# Side-chain changes in a minibinder against MraZ

The target was the transcriptional regulator MraZ from Phocaeicola vulgatus. The site covered by the starting design, a 65-residue binder with three helices, spanned helices, strands and loops, and mixed acidic side chains with hydrophobic surface.

Target sequence: MRFLGNSEAKTDAKGRVFLPAVFRKQLQAASQECLILRKDTYQDCLVLYPENVWNEQMNELRCKLNRWNSRHQMIFRQFVSDVEVITLDGNGRFLIPKRYLKLAKIQQDVRFIGLDDTIEIWSKEIADKPFITPEDFGKELEEIMGTNNNVEIE

Starting binder: GLPEFERLMRQYTSENRLLRRLAAMAYYQREKYAGDPGEERIIARNMRILERAAPADARRRRARQ

The two are predicted to dock like this:
């Protein structure tokens, strides 16, 4: 299951929004019925996780956290307790709770952005500006790949 | 969630998953900057970097125990 590309949408007065058809088709093909909605910690966006992706990431995180570090356990508890389980209605809409709309600074216009195994929801105003330029993104890629590129015999 | 946990999540994401997410960002940029030849050239280069890393890494890691 891969989410690629982007699509614009509008929330209604209650905060309902259509999930873009391209992403709905990918969820249906993977038999995913539930999504997990949460606010990104660093960025002013919301993140949709297919339930299986969420469970996999939580298992990975749990395996890495120190059970004896009370700060890690408190932070993990807060992280997993502030999510919303959603399902699409018969028309392919879901409700974004008003608290999440406020946190992500969404008034009406949004952009959905596929990031492989998750979907991000941004206010259109924020998403219309560059997140990172292609040039700066390329520099980050070279740094990441540079840690592995001293010898390429393979 | 706190910045510390998001950083920990990113640190413990598998390398293969990280590469796929970076490729998704490059794809997003290709759509966003369509029609800008300068940016398109940079984006195409970025995608080639990601394509070279992913197949070799995935095959190599799968083969080792």
């Amino acid at each position: 299951m891969r989410f690629l590309g982007n699509s614009e949408a509008k929330t209604d007065a209650k905060g309902r929004v259509f999930l873009p058809a391209v992403f709905r088709k990918q969820l249906q093909a993977a038999s995913q019925e539930c999504l997990i909605l949460r606010k990104d910690t660093y960025q002013d966006c919301l993140v949709l996780y297919p339930e299986n992706v969420w469970n996999e990431q939580m298992n990975e995180l749990r395996c890495k956290l120190n059970r004896w570090n009370s700060r890690h356990q408190m932070i993990f508890r807060q992280f997993v307790s502030d999510v919303e389980v959603i399902t699409l209605d018969g028309n392919g809409r879901f409700l974004i709770p008003k608290r999440y709309l406020k946190l992500a600074k969404i008034q009406q216009d949004v952009r959905f952005i596929g990031l492989d195994d998750t979907i991000e929801i941004w206010s259109k105003e924020i998403a219309d500006k560059p997140f990172i330029t292609p040039e700066d993104f390329g520099k980050e890629l070279e740094e990441i790949m540079g840690t592995n590129n001293n010898v390429e015999i393979e | 969630g706190l910045p510390e946990f998001e950083r920990l999540m990113r640190q413990y994401t598998s390398e293969n998953r990280l590469l796929r997410r970076l490729a998704a960002m490059a794809y997003y940029q290709r759509e966003k900057y369509a029609g800008d030849p300068g940016e398109e050239r940079i984006i195409a280069r970025n995608m080639r970097i990601l394509e070279r890393a992913a197949p070799a890494d995935a095959r190599r890691r799968r083969a080792r125990q």

All structures and effects on binding were computed, and none was tested by experiment. Each mutant was made from the best design so far, the incumbent, and compared with it.

## R10->L/R17->K/R20->N/L50->E

Once R10->L/R17->K/R20->N/L50->E was made, the predicted interaction was severely undermined. Binder R17 and R20 had formed salt bridges with target D117 and D116, respectively, and binder L50 had rested on target L141. Binder R10 had no steady partner. The mutant could not be placed reliably, but removing a charge beside an aspartate and adding one beside a leucine were both plausible costs.

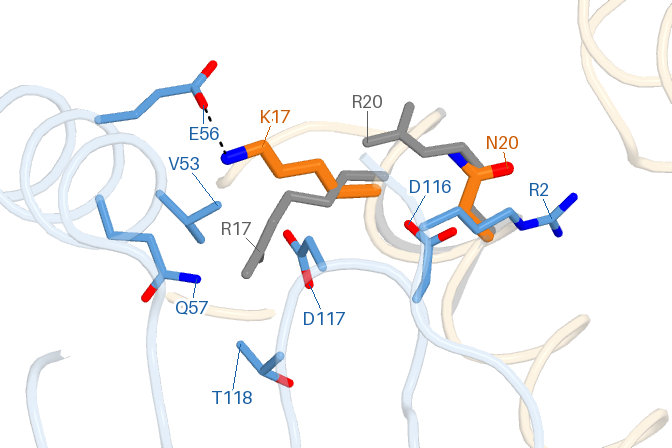
R17->K and R20->N near target D116 and D117, with old side chains gray, new ones orange and target residues blue. Throughout, dashed lines are the polar contacts of just the one model drawn; only those that persist from model to model count as bonds in the text.

## E6->L/Y12->H/L50->V

For the E6->L/Y12->H/L50->V mutant, predicted binding deteriorated. Leucine at binder position 6 still touched target Y42 but lacked the glutamate's salt bridge to target R38 and hydrogen bond to target T41. Binder H12 and V50 retained contact with target K64 and L141, respectively, so the lost polar bonds offered one possible explanation.

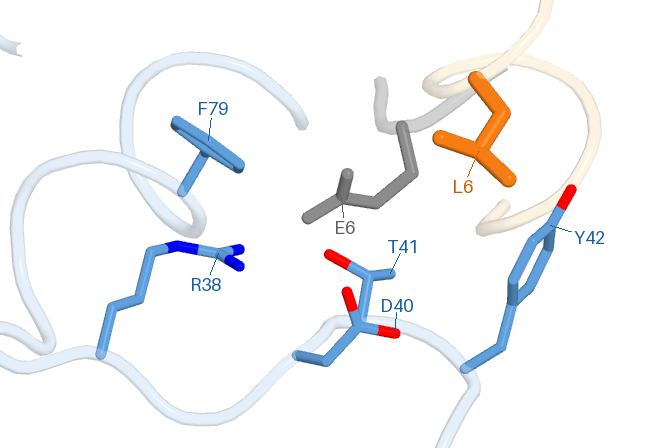
E6->L beside target R38, D40, T41 and Y42.

## E6->Q/R7->I/I42->N/R60->H

When E6->Q/R7->I/I42->N/R60->H was introduced, binding was predicted to weaken. Neutral Q6 kept none of the glutamate's contacts, the binder shifted, and its P3 left target Y42. Binder N42 stayed against target P134 and E135, while binder positions 7 and 60 had no steady partners before or after. Losing the bridge to target R38 may again have mattered.

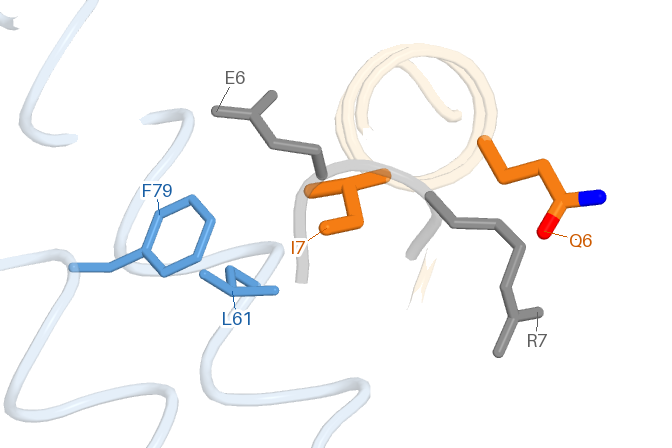
E6->Q and R7->I with target L61 and F79, the old binder superimposed on the new pose.

## R20->Y/L50->S

The next mutant was R20->Y/L50->S. Relative to the incumbent, its predicted affinity was sharply lowered, and no dependable binding arrangement emerged. Tyrosine could not reproduce the arginine's charge pairing with target D116, and small, polar serine was a poor substitute for leucine against target L141. Either change, or both, could have been responsible.

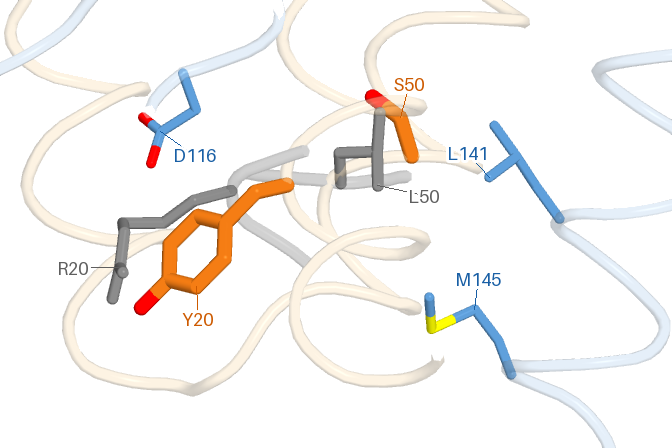
R20->Y and L50->S near target D116, L141 and M145, the mutant superimposed on the earlier pose.

## Y12->F/K32->F

Carrying Y12->F/K32->F, the binder formed a modeled interaction stronger than the incumbent's, and it became the new incumbent. Binder K32 had hydrogen-bonded to the backbone of target A127 and K129, whereas F32 lay against target D128 and P130. Binder Y28 gained packing and a hydrogen bond with target R111, and binder F12 stayed on target K64. Aromatic rings often sit well against proline, which may explain the gain, although neither change was tested alone.

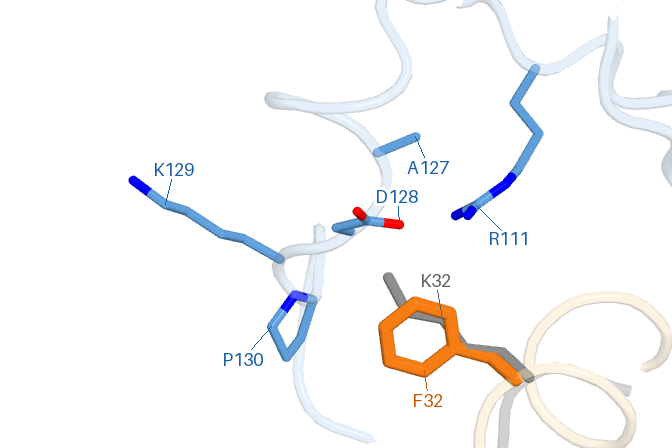
K32->F beside target R111 and A127 through P130.

## N16->S/E39->K

Once N16->S/E39->K was made, the predicted interaction was about as strong as before, and the incumbent stayed. Binder position 16 had no steady contact in either form. Binder K39 kept its contact with target P134 and added a salt bridge to target E135. Exposed charge pairs compete with water, which may be why no net benefit appeared.

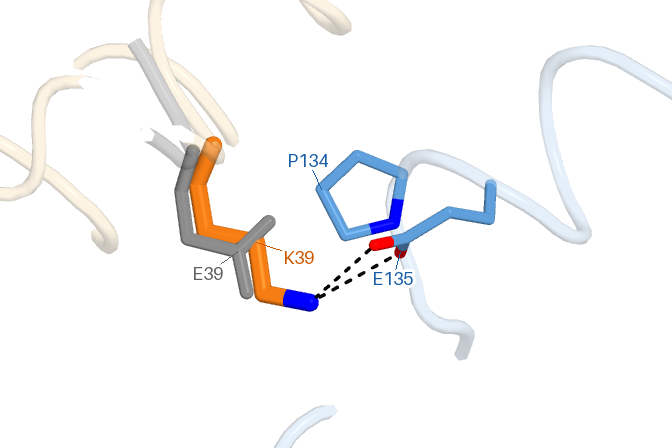
E39->K beside target P134 and E135.

## R17->N/L19->V/I42->M

For R17->N/L19->V/I42->M, modeled binding declined. Short, neutral N17 only grazed target D117, where arginine had supplied packing and a salt bridge. Binder V19 still met target M145, and binder M42 still met target P134 and E135. The lost bridge was thus the most visible candidate for the decline.

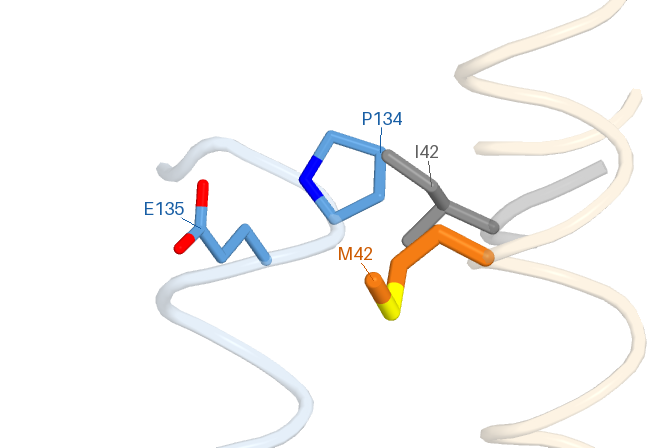
I42->M beside target P134 and E135.

## N16->S/I42->V

With N16->S/I42->V introduced, binding was expected to stay about the same, and the incumbent was retained. Binder S16 again found no steady partner. Valine, one carbon smaller than isoleucine, held on to target P134 but lost contact with target E135, a trimming that seemed to be tolerated.

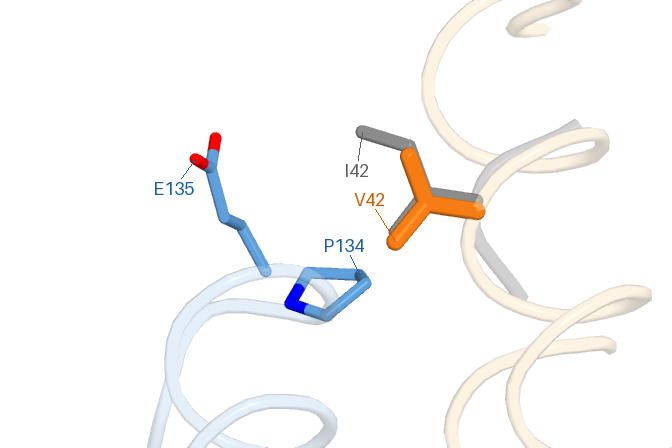
I42->V beside target P134 and E135.

## L2->H/F5->I/R7->M/Y33->M

Next came L2->H/F5->I/R7->M/Y33->M, whose predicted affinity fell far below the incumbent's. Binder F5 had nestled against target I75 and F76, and the smaller isoleucine did not. Binder positions 2 and 7 lost faint contacts with target T41 and Y42, while binder M33 kept the tyrosine's partners, target P130 and P134. A loosened first helix may have contributed.

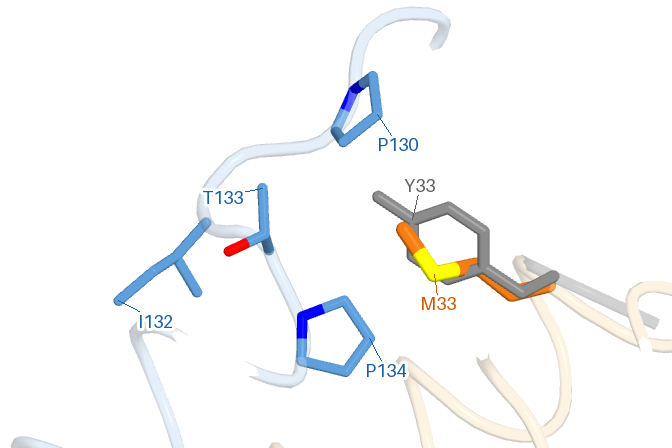
Y33->M near target P130 and P134.

## E39->K/I42->V/E51->V

Carrying E39->K/I42->V/E51->V, the binder was predicted to bind more strongly than the incumbent and replaced it. Binder K39 formed a salt bridge with target E135, binder V42 kept the isoleucine's contacts with target P134 and E135, and binder position 51 remained without a steady partner. The pose shifted, bringing binder M9 against target L4 and binder E31 against target G5 and the N6 backbone.

E39->K and I42->V had each made little difference alongside N16->S. The gain could therefore have come from their combination, from E51->V or from the accompanying shift.

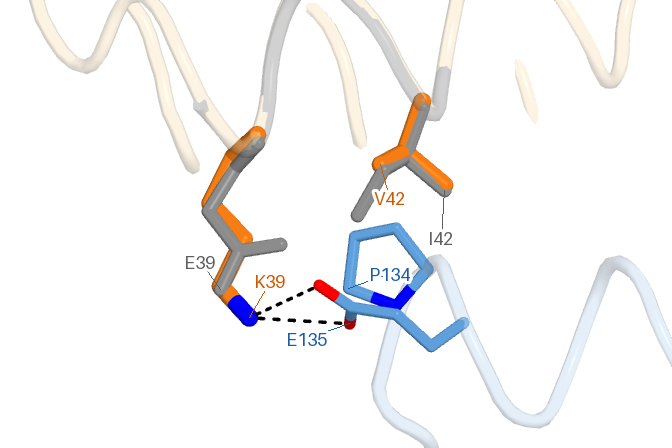
I42->V and E39->K beside target P134 and E135.

## F12->Y/F32->R/I43->V/N46->M

Once F12->Y/F32->R/I43->V/N46->M was made, the modeled interaction was greatly weakened. Binder R32 traded the ring's packing on target D128 through P130 for a backbone hydrogen bond, and brought a positive charge near target R111, which lost its contacts with binder Y28. Binder M46 packed more widely but lacked the asparagine's hydrogen bond to the target P134 backbone. Binder V43 stayed on target P134, and the binder Y12 backbone bonded to target R2. Repulsion and lost contacts probably outweighed the additions.

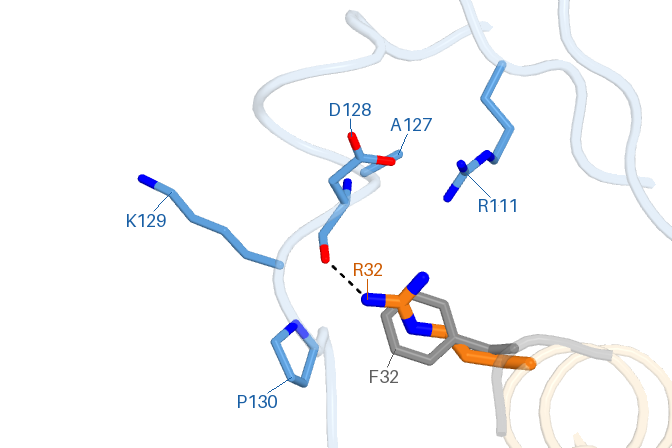
F32->R near target R111, D128 and P130.

## F12->Q/Q29->I/F32->A/R52->V

For the F12->Q/Q29->I/F32->A/R52->V mutant, predicted binding deteriorated steeply. Binder A32 no longer reached target D128 through P130, and nonpolar I29 could not keep the glutamine's hydrogen bond to the target I132 backbone. Binder E31 also lost target G5 and N6. These losses along the second helix seemed more important than binder Q12 settling against target R2 or binder position 52 losing a faint touch on target V151.

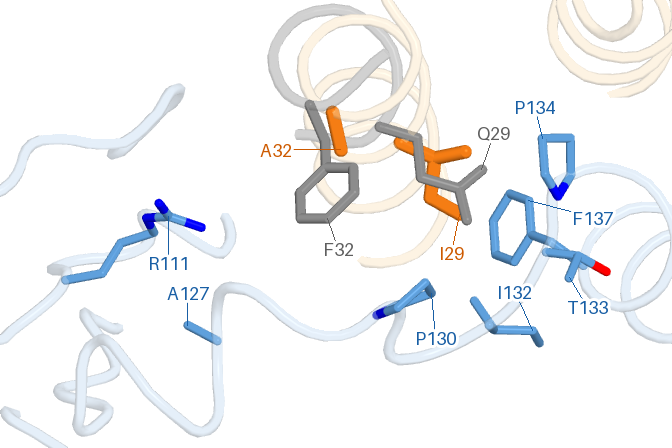
Q29->I and F32->A near target P130, I132, P134 and F137.

## A24->F/E31->S/V42->H

When A24->F/E31->S/V42->H was introduced, binding was predicted to weaken greatly. Binder A24 had sat against target L115 and D116, and phenylalanine reached target R2, F3 and L4 as well. However, binder R21 lost its bonds to target L115 and D117 and paired with target E120, suggesting that the ring disturbed a close fit. Short S31 lost the glutamate's hydrogen bonds to target N6, while binder H42 kept the valine's partners.

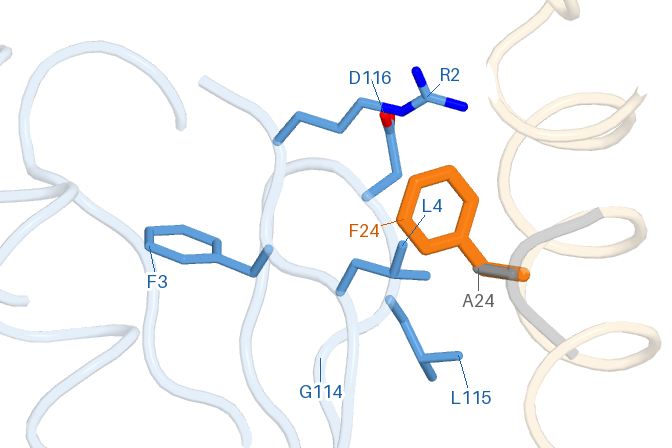
A24->F among target R2, F3, L4, L115 and D116.

## R20->H/L22->W/M25->V/Y27->I

In R20->H/L22->W/M25->V/Y27->I, predicted affinity was drastically lowered, and the binder's placement became uncertain. Binder R20 had paired with target D116, binder L22 and M25 had covered target F137, and binder Y27 had lain on target L4 and G5. Histidine is mostly uncharged, and the other changes reshaped the packing face, but their separate effects could not be resolved.

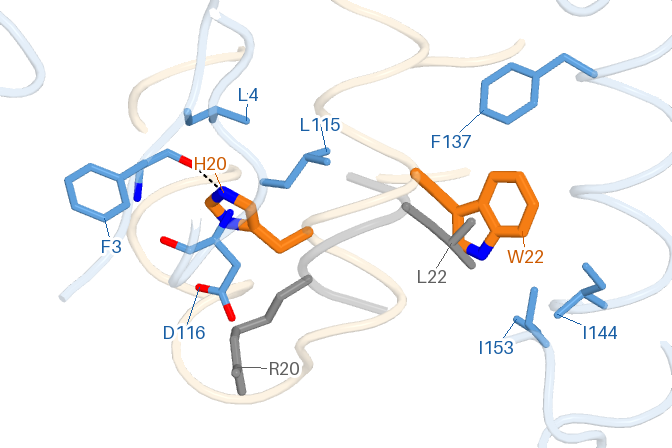
L22->W and R20->H near target L115, D116, F137 and I144.

## L22->I/K39->R

Carrying L22->I/K39->R, the binder formed a weaker modeled interaction than the incumbent. Binder I22 kept target F137 but lost target L141, which also parted from binder N46 and met binder I49. Binder R39 preserved the salt bridge to target E135, though not the packing against it. Both changes conserved chemical character, suggesting that side-chain shape mattered.

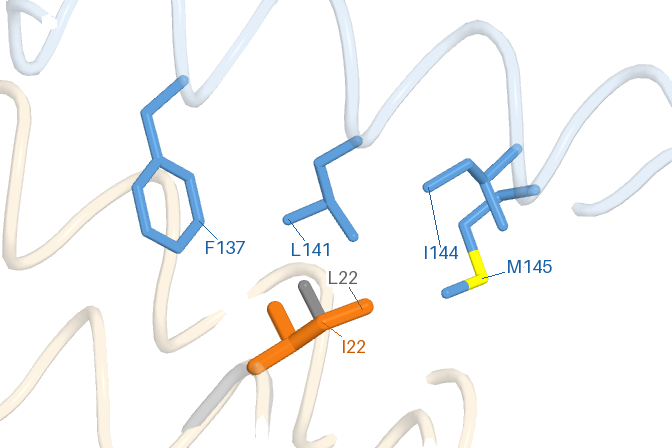
L22->I near target F137, L141, I144 and M145.

## Q29->M/F32->M/V42->L/N46->H

Once Q29->M/F32->M/V42->L/N46->H was made, the predicted interaction was undermined. Binder M29 lacked the hydrogen bond to the target I132 backbone, and binder M32 left target D128 through P130, only brushing target N6 and R111. Binder L42 kept the valine's partners. Binder H46 bonded to the target backbone at G138 as well as P134, which apparently did not compensate.

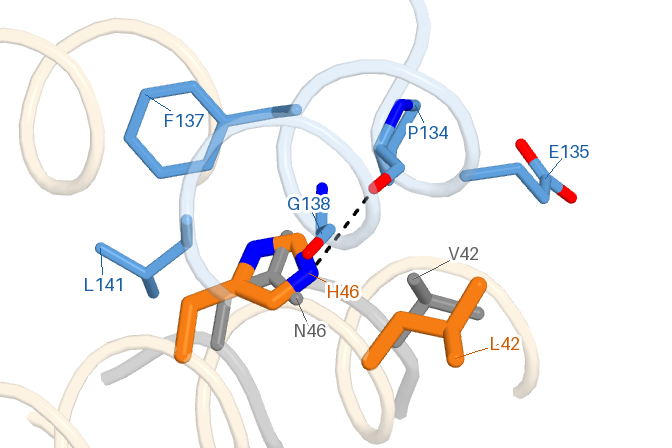
N46->H and V42->L near target P134, E135, G138 and L141.

## N16->S/Y33->F/R41->A/P55->A

For N16->S/Y33->F/R41->A/P55->A, predicted binding improved, and the mutant became the incumbent. Binder F33 touched target P130 as well as P134, the tyrosine's partner. Binder I49 gained target E142, while binder L19 lost target M145. Binder positions 16, 41 and 55 had no steady contacts before or after. A more hydrophobic ring against the prolines may have helped, as may helix-favoring alanine in place of binder P55, but neither was isolated.

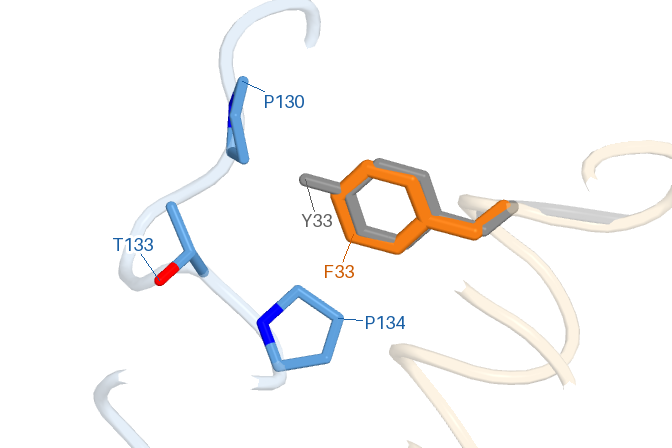
Y33->F beside target P130, T133 and P134.

## R17->K/L22->K/V42->K/L50->F

With R17->K/L22->K/V42->K/L50->F introduced, binding was expected to be far weaker. Binder K17 paired with target E56 and E60 in place of D117, and binder R21 lost target L115. Binder K22 formed a salt bridge with target E140 but placed a charged residue against hydrophobic target F137 and L141, probably at a cost. Binder K42 lost target P134, while binder F50 stayed on target L141.

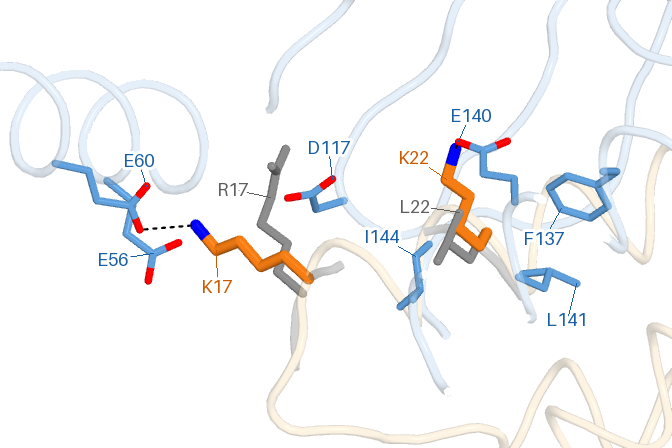
L22->K and R17->K with target E56, E60, D117, F137, E140 and L141.

## The resulting design

The best design carried Y12->F/N16->S/K32->F/Y33->F/E39->K/R41->A/I42->V/E51->V/P55->A. It was predicted to bind far better than the starting design, through a confidently modeled interface.

Final binder: GLPEFERLMRQFTSESRLLRRLAAMAYYQREFFAGDPGKEAVIARNMRILVRAAAADARRRRARQ

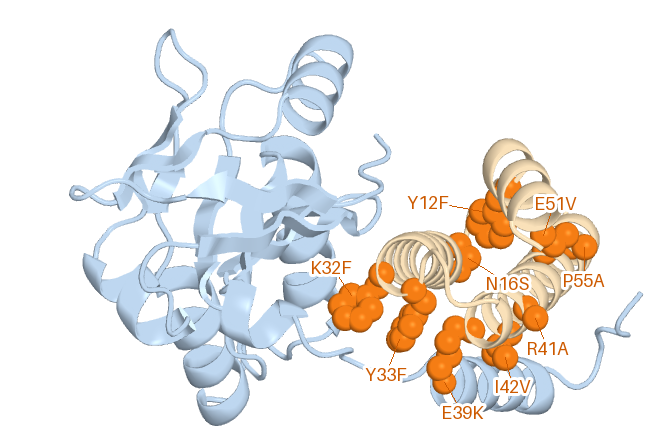
The final complex, with the target pale blue, the binder pale orange and side chains that differ from the start as orange spheres.

## What the predictions favored

The binder's second and third helices carried most of the interface. Its first helix, where changes to F5 and E6 had accompanied early losses, ended with M9 against target R2 and L4. Because changes came in groups, preferences at single positions remained inferences.

The predictions favored arginines at binder positions 17, 20 and 21, facing target D116 and D117. Binder K39 and R45 likewise complemented target E135 and E142. Hydrophobic target F137 and L141 suited binder L22, M25 and L50, and the target surface around P130 and P134 suited phenylalanines at binder positions 32 and 33, with valine or isoleucine at 42. Binder Y28 hydrogen-bonded to target R111, while polar Q29, E31 and N46 tied the binder to the target backbone.

The predictions argued against replacing binder R17 or R20, exchanging the leucines at 22 and 50 even for similar residues, enlarging A24, removing the ring at 32, or giving up the hydrogen bonds at 29, 31 and 46. Mutants that disturbed these positions were predicted to bind more weakly even when they gained contacts elsewhere.